The binder covers a largely helical face of a Sel1 repeat protein, where acidic and basic side chains mingle with asparagines, tyrosines and a few other bulky residues. The binder is a nanobody with three variable loops, CDR1, CDR2 and CDR3, set on a framework. Every structure and outcome here is a computed prediction, and none has been tested by experiment.

Target: MEKGNILAINNLGVLYDRNKNYKKAREYYLMAINKKCSFAYNNLGNLYEDIYQDYEKAKELYSKCFKETENTEALICIAKLYSNYYSDDEKAKKYLEKAMKLGNVEARHILECHFK

Starting nanobody: QVQLQESGGGLVQPGGSLRLSCSASGSTSNIRAMGWYRQALGKQRELVANINSEDITNYIDSVKGRFTISRDNAKNMVYLQMNSLKPEDTAVYFCNARPYDYYYYSPTDLYWGQGTQVTVSS

In silico complex, binder last:
């Protein structure tokens, strides 16, 4: 029941996020992060990236997600930050290559279609 | 997928003004942020201004007070009003739109189109 409880906490965060209650969304994402929910790291990272426009905080959250959970989607999120906000396509490519080597099929697609 | 079309560039003298437009089409539901970027000859592309779905804006220091980003959700449009233009603002200007996908982040929005050229010279 604790695994279902962790996902339920994250999903409450998502519900508040969809309803534009970003304060409550952040609170529930942080609760889920304390319980090591990888989805909550990325969701909170996206909230900081797109809503708060705090790209350094978003990068910190995505980096912690990968370090603590090995979720390779976090590497794609970091790559997008470097490409979109840091003007550094070389670093973006390096993070995508790392995700691809770890088996992320989407990273391979991005490299083939957007970083020829 | 989101398709973007920039327009409104041109040649202008220092101190002049231009208004850039960007239309989004395709899978435009849940666009969470839109932004204007520029790339000067021989330089890397840089963010100029960003606006989110709550109309919160962010600008780089060199354009603050001179440029204004705005959006029209009903038409899926974003605009960049550029006043008091300087030669340093010469660049190709691009727009970008970021759809949101909870739980999983889709990467297909890393595409950059042809953009619209802004040239500021006397």
């Amino acid at each position: 029941m604790e695994k279902g409880n962790i996902l339920a906490i994250n999903n409450l965060g998502v519900l508040y996020d969809r309803n534009k209650n970003y304060k409550k969304a952040r609170e529930y994402y942080l609760m889920a992060i304390n319980k090591k929910c990888s989805f909550a790291y990325n969701n909170l990272g996206n909230l900081y990236e797109d809503i708060y426009q705090d790209y350094e905080k978003a990068k910190e959250l995505y980096s912690k997600c990968f370090k603590e959970t090995e979720n390779t989607e976090a590497l794609i999120c970091i790559a997008k930050l470097y490409s979109n906000y840091y003007s550094d396509d070389e670093k973006a490519k390096k993070y995508l290559e790392k995700a691809m080597k770890l088996g992320n099929v989407e990273a391979r697609h991005i490299l083939e279609c957007h970083f020829k | 997928q989101v398709q973007l079309q920039e327009s409104g560039g041109g040649l202008v003298q220092p101190g002049g003004s231009l208004r850039l437009s960007c239309s989004a089409s395709g899978s435009t539901s849940n666009i969470r942020a839109m932004g204007w970027y520029r790339q000067a000859l021989g330089k890397q592309r840089e963010l100029v201004a960003n606006i989110n779905s709550e109309d919160i804006t962010n600008y780089i220091d060199s354009v603050k007070g001179r440029f204004t980003i705005s959006r029209d959700n009903a038409k899926n449009m974003v605009y960049l009003q550029m006043n008091s233009l300087k030669p340093e603002d010469t660049a190709v200007y691009f727009c970008n739109a970021r759809p949101y996908d909870y739980y999983y982040y889709s990467p297909t929005d890393l595409y950059w189109g042809q953009g619209t050229q802004v040239t500021v010279s006397s």

Residues are numbered sequentially along each chain, not by an antibody scheme. Each design makes substitutions in the incumbent, the best nanobody so far, and is compared with it.

Does Thr57→His make the nanobody stick better to the target?

Prediction: No, binding stays roughly where it was. In this CDR2 position, threonine only grazes the target's Gln53, and histidine does the same. The larger ring finds no new partner, and the starting nanobody remains the incumbent.

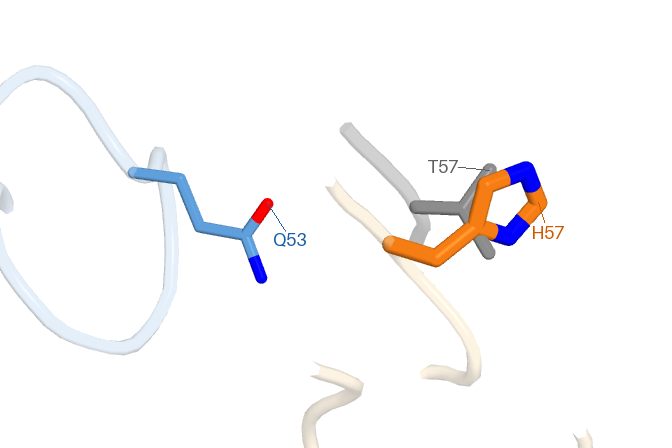
Thr57→His beside the target's Gln53, with the old side chain in gray, the new one in orange and target residues in blue. Here and below, any dashes link polar atoms that lie close in one sampled model; the text goes by what most predictions agree on, which may be fewer bonds.

Would the Asp109→Gln variant bind better or worse than the incumbent?

Prediction: Worse. Asp109, in CDR3, forms a salt bridge with the target's Lys80, and with glutamine there the nanobody cannot be placed reliably. Glutamine can hydrogen bond but has no charge, which suggests that this lysine favors an acidic partner. Asp109 stays.

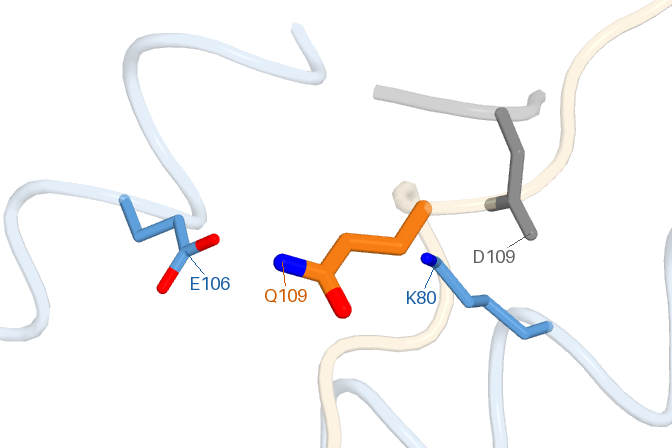
Asp109→Gln, shown with the target's Lys80 and Glu106.

Is Asn52→His likely to strengthen binding?

Prediction: No, it probably weakens it greatly. Asn52, in CDR2, hydrogen bonds to the backbone of the target's Asp50 and Ile51. The histidine variant has no dependable binding arrangement and is dropped. A rigid ring may be hard to accommodate so close to the target's main chain.

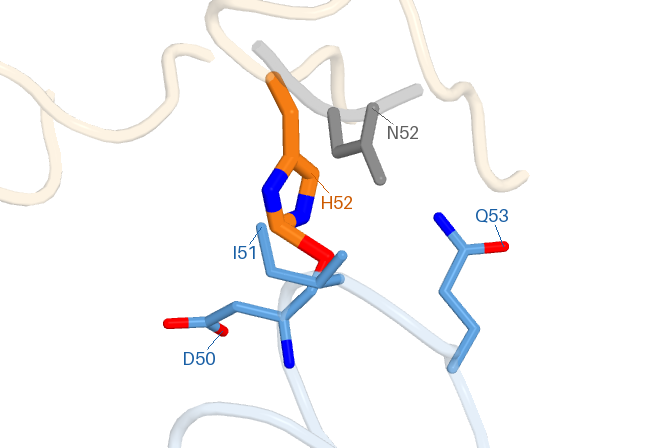
Asn52→His, shown with the target's Asp50, Ile51 and Gln53.

Should I prioritize Tyr104→Phe when choosing which binders to make?

Prediction: There is no particular reason to, as computed binding is about unchanged. This CDR3 tyrosine has no lasting contact with the target, and phenylalanine merely brushes the target's Phe39. The hydroxyl appears to contribute little, and the incumbent stands.

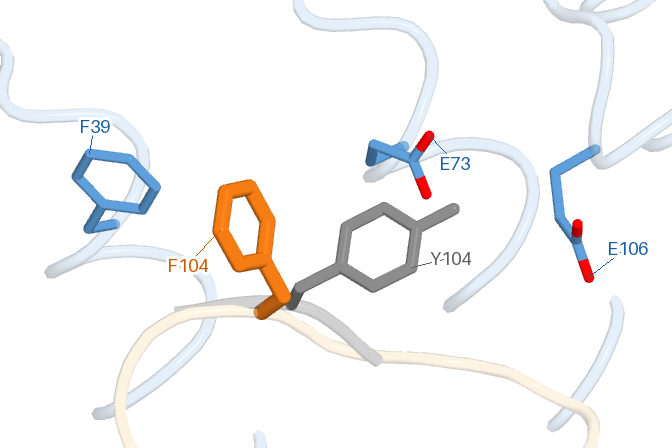
Tyr104→Phe near the target's Phe39, Glu73 and Glu106.

Does Tyr100→Leu give the nanobody a firmer hold?

Prediction: No, its hold is much the same. Tyr100, in CDR3, rests against the target's Asn46, whereas leucine makes only a glancing contact with the target's Asp50. The ring's packing seems dispensable, but leucine offers no advantage and is not adopted.

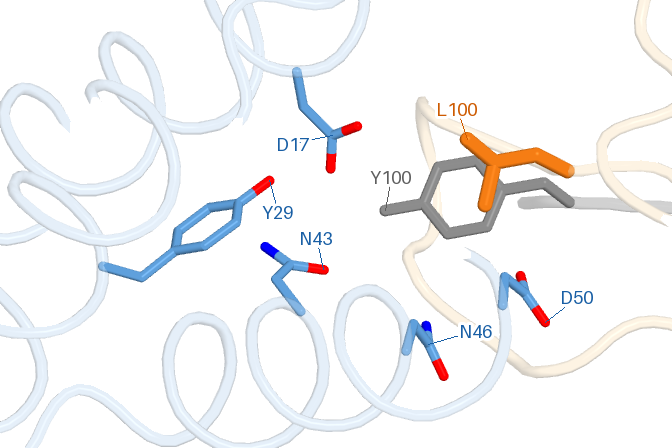
Tyr100→Leu among the target's Asp17, Tyr29, Asn43, Asn46 and Asp50.

Would Arg98→Ser bind better or worse than the incumbent?

Prediction: Far worse. From CDR3, Arg98 forms salt bridges with the target's Glu49 and Asp50 and a hydrogen bond with its Tyr85. Serine has neither the reach nor the positive charge to serve this acidic patch, a likely reason why the variant's position on the target becomes uncertain. Arg98 is retained.

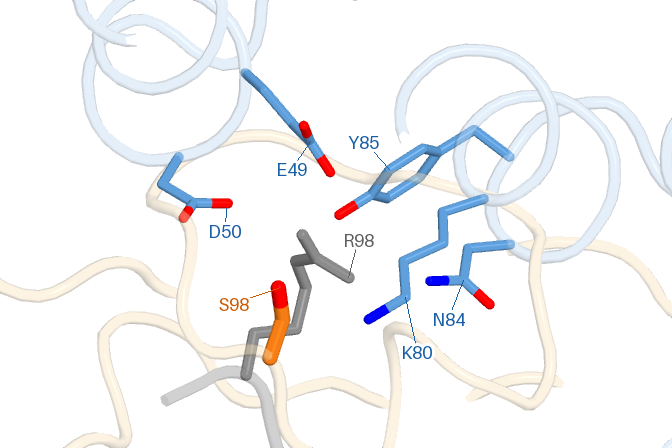
Arg98→Ser, shown with the target's Glu49, Asp50, Lys80 and Tyr85.

Is Asn52→Met likely to tighten binding?

Prediction: No, it is probably neutral. Methionine gives up asparagine's hydrogen bonds to the target backbone and lies against the target's Asp50 instead. The nanobody shifts: its Arg98 loses the salt bridge to the target's Glu49, while its framework gains contacts with the target's Asn84 and Phe115.

The hydrogen bonds at position 52 are therefore replaceable. A flexible chain may adapt where histidine's ring could not. The incumbent keeps Asn52.

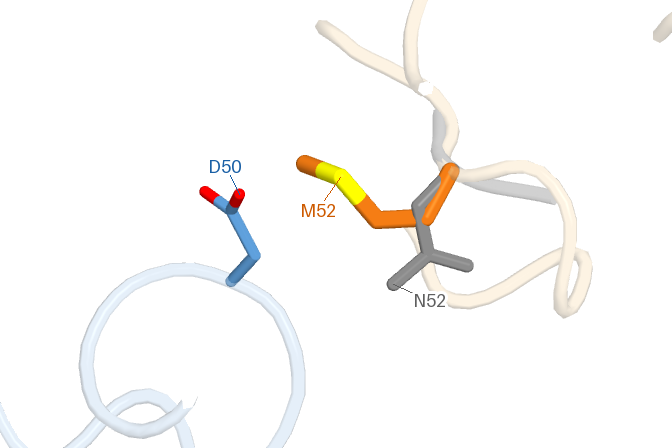
Asn52→Met beside the target's Asp50.

Should Thr108→Phe move up my list of binders to make?

Prediction: Not especially, since expected binding hardly moves. Thr108, in CDR3, skims the target's Lys80, while phenylalanine settles against the target's hydrophobic Ile110 and Phe115. However, the nanobody's Glu54 loses its bonds to the target's Lys20 and Tyr22, and its Arg98 comes near the like-charged Lys80. Gains and losses may cancel, and Thr108 stays.

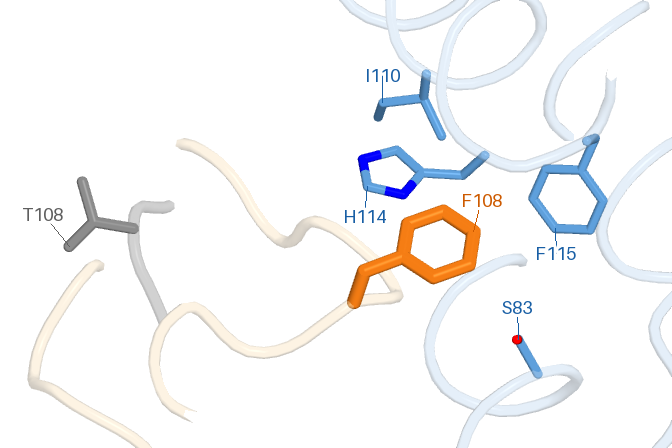
Thr108→Phe near the target's Ser83, Ile110, His114 and Phe115.

Does Ala33→His + Tyr100→Ser + Tyr105→Ser make the nanobody stick better?

Prediction: No, binding is about level. In CDR1, Ala33 scarcely reaches the target's Asp50, whereas histidine presses against it and hydrogen bonds to both it and the target's Tyr85. In CDR3, Ser100 gives up packing with the target's Asn46 for a faint touch on Arg18, and Ser105 loses tyrosine's packing with the target's Cys77 and Lys80.

The nanobody's Glu54 again loses its polar bonds. The individual effects cannot be separated, and none of these substitutions is carried forward.

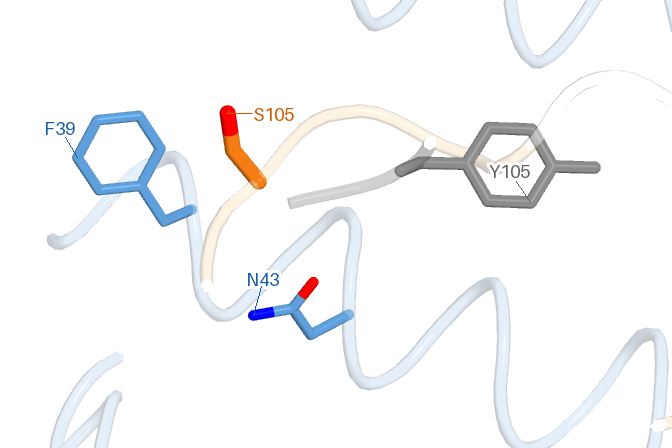
The Tyr105→Ser substitution, shown with the target's Phe39 and Asn43.

Would Glu54→Met bind better or worse than the incumbent?

Prediction: Neither; about the same. Glu54, in CDR2, forms a salt bridge with the target's Lys20 and both hydrogen bonds to and leans on its Tyr22. Methionine preserves only the packing, while the nanobody's neighboring Ser53 picks up a hydrogen bond to Tyr22. This salt bridge appears to be worth little, though the incumbent keeps Glu54.

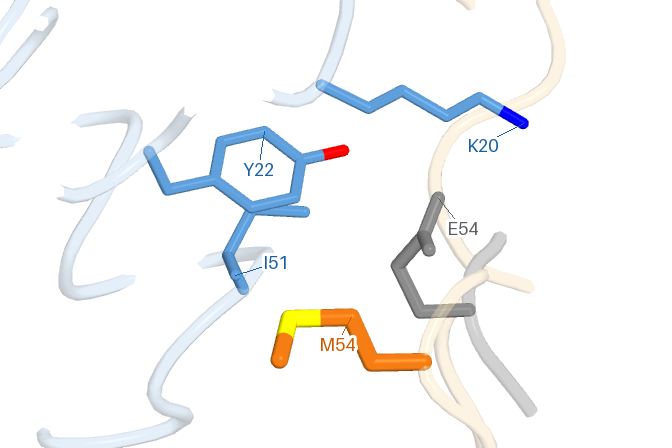
Glu54→Met beside the target's Lys20, Tyr22 and Ile51.

Is Leu110→Asp likely to strengthen binding?

Prediction: Yes, likely. Leu110, in CDR3, makes only marginal contact with the target's Lys80, Asn84 and His114. Aspartate forms a salt bridge with Lys80, and a carboxylate plausibly suits these polar surroundings better than a hydrocarbon.

The nanobody also shifts. Its Ser29 gains hydrogen bonds to the target's Arg18 and its Asn52 loses the bond to the target's Ile51, so the benefit may not be purely local. This design becomes the incumbent.

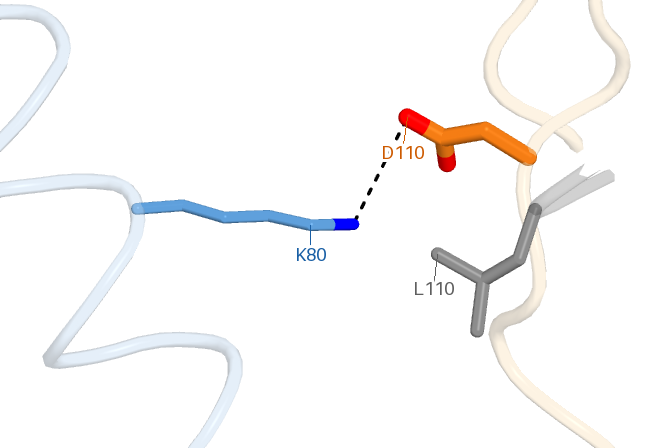
Leu110→Asp beside the target's Lys80.

Should I prioritize Tyr105→Gly?

Prediction: Yes, computed binding rises. In the new incumbent, this CDR3 tyrosine no longer has a stable contact with the target. Glycine only brushes the target's Phe39, and the nanobody's Ser29 loses a hydrogen bond to the target's Arg18, so the contacts do not explain the gain. Perhaps shedding an idle ring lets the loop settle more easily. Gly105 joins Asp110 in the incumbent.

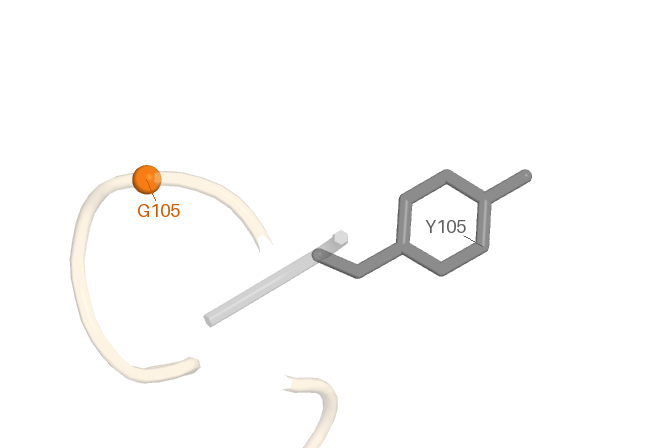
Tyr105→Gly, with no target residue near enough to be drawn.

Does Arg98→Trp improve the nanobody's grip on the target?

Prediction: No, it makes binding much worse. In the incumbent, this CDR3 arginine pairs with the target's Glu49 and Asp50 and hydrogen bonds to its Asn46. The tryptophan variant finds no convincing place on the target. Small serine and bulky tryptophan both fare badly, which points to a need for arginine's charge and reach. Arg98 stays.

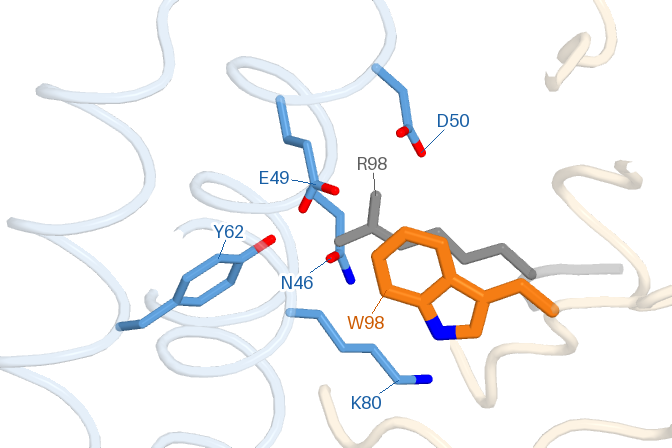
Arg98→Trp, shown with the target's Asn46, Glu49, Asp50 and Lys80.

Would Ala33→Val + Pro99→Ala + Tyr100→Ser bind better or worse than the incumbent?

Prediction: Better. In CDR1, valine fits against the target's Asp50, which alanine hardly reaches. In CDR3, position 99 has no persistent target contact as either proline or alanine, and Ser100 gives up the tyrosine's current packing with the target's Val14, Asp17 and Arg18.

The nanobody shifts, gaining framework and CDR2 hydrogen bonds to the target's Asp89 backbone and Gln53 while losing others to its Asn84 and Cys113 backbone. Closer packing or a freer loop could help, but no single substitution can take the credit. All three enter the incumbent.

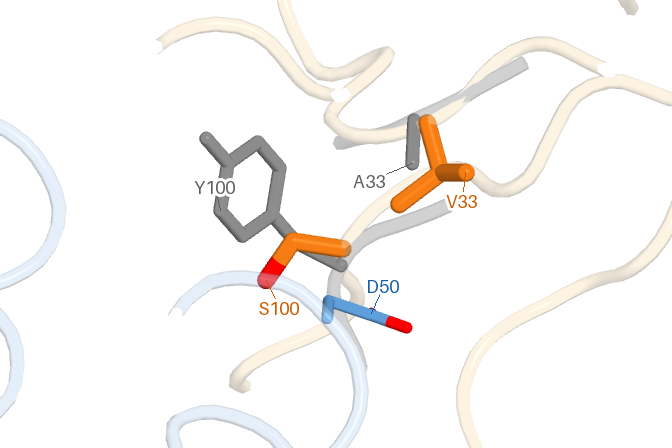
Ala33→Val and Tyr100→Ser, shown with the target's Asp50.

Is Tyr102→Leu likely to make binding stronger?

Prediction: No, it is probably neutral. Tyr102, in CDR3, lies across the target's Val14, Asp17 and Arg18. Leucine keeps Val14 and Asp17, trades Arg18 for Asn43 and Asn46, and hydrogen bonds to Asn43 through its own backbone. Either side chain seems able to cover this patch, and Tyr102 remains.

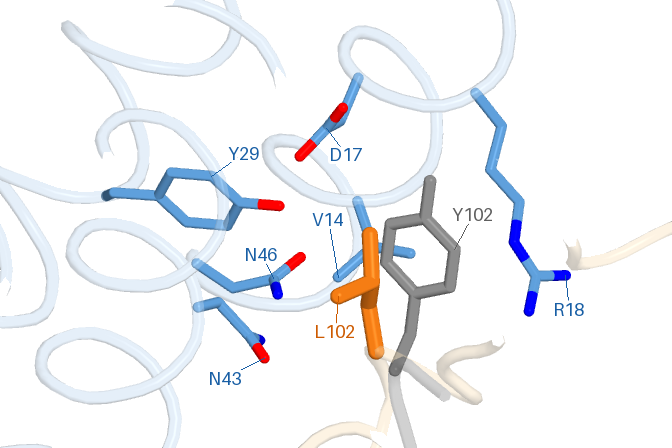
Tyr102→Leu among the target's Val14, Asp17, Arg18, Asn43 and Asn46.

Should I put Arg32→Asn + Ile56→Gln + Thr108→Glu ahead of the incumbent?

Prediction: No, expected binding falls sharply. Arg32, in CDR1, forms a salt bridge with the target's Asp17, hydrogen bonds to its Asn46 backbone and rests on its Ile51. Ile56 in CDR2 and Thr108 in CDR3 use their own backbones to bond to the target's Gln53 and Lys80, respectively.

The variant has no trustworthy placement and is set aside. Losing arginine's charge and length is a plausible cause, since backbone bonds can survive a change of side chain, but the three effects are not isolated.

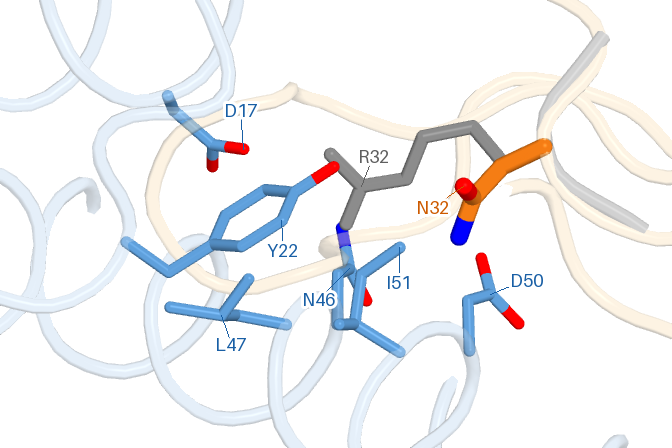
The Arg32→Asn substitution, shown with the target's Asp17, Asn46, Asp50 and Ile51.

The best design overall carries Ala33→Val + Pro99→Ala + Tyr100→Ser + Tyr105→Gly + Leu110→Asp. It is predicted to bind far better than the starting nanobody, and its interface is modelled with confidence.

Final nanobody: QVQLQESGGGLVQPGGSLRLSCSASGSTSNIRVMGWYRQALGKQRELVANINSEDITNYIDSVKGRFTISRDNAKNMVYLQMNSLKPEDTAVYFCNARASDYYYGSPTDDYWGQGTQVTVSS

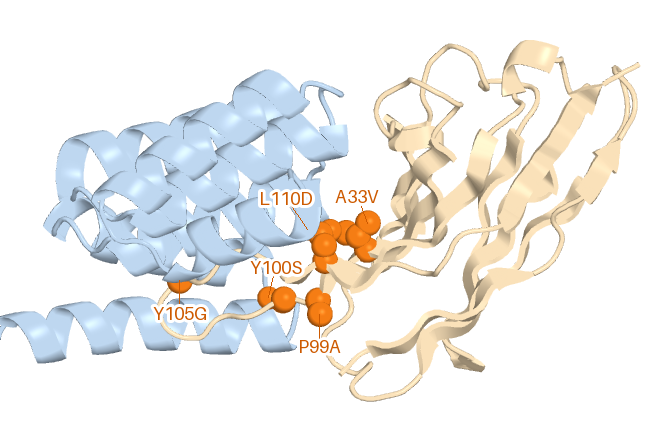
The whole final complex, with the target in pale blue, the nanobody in pale orange and side chains that differ from the start as orange spheres.

What does this target want from a binder?

The predictions favor matching its charges at particular sites. The clearest case is arginine at nanobody position 98, facing the target's Glu49 and Asp50. The target's Lys80 favors an acidic partner, supplied at first by Asp109 and in the final model by Asp110, which also hydrogen bonds to the target's Asn84. Arg32 against the target's Asp17 looks worth keeping, though it is never changed alone.

Around these, the predictions favor a close fit. The nanobody's Asn52 bonds to the target backbone, Val33 rests on the target's Asp50, and tyrosine or leucine at 102 covers the target's Val14 and Asp17. Small residues suit parts of CDR3: in the final model, the backbones of Gly105 and Ser106 bond to the target's Asn42 and Asn46. Nanobody positions 54, 57 and 104 tolerate the substitutions tried, without gain.

The predictions argue against replacing Arg98, putting histidine at 52 or leaving the target's Lys80 without an acidic partner. They also give little reason to add bulk for its own sake, since the new rings at positions 33 and 108 make extra contacts in designs whose computed binding is no better.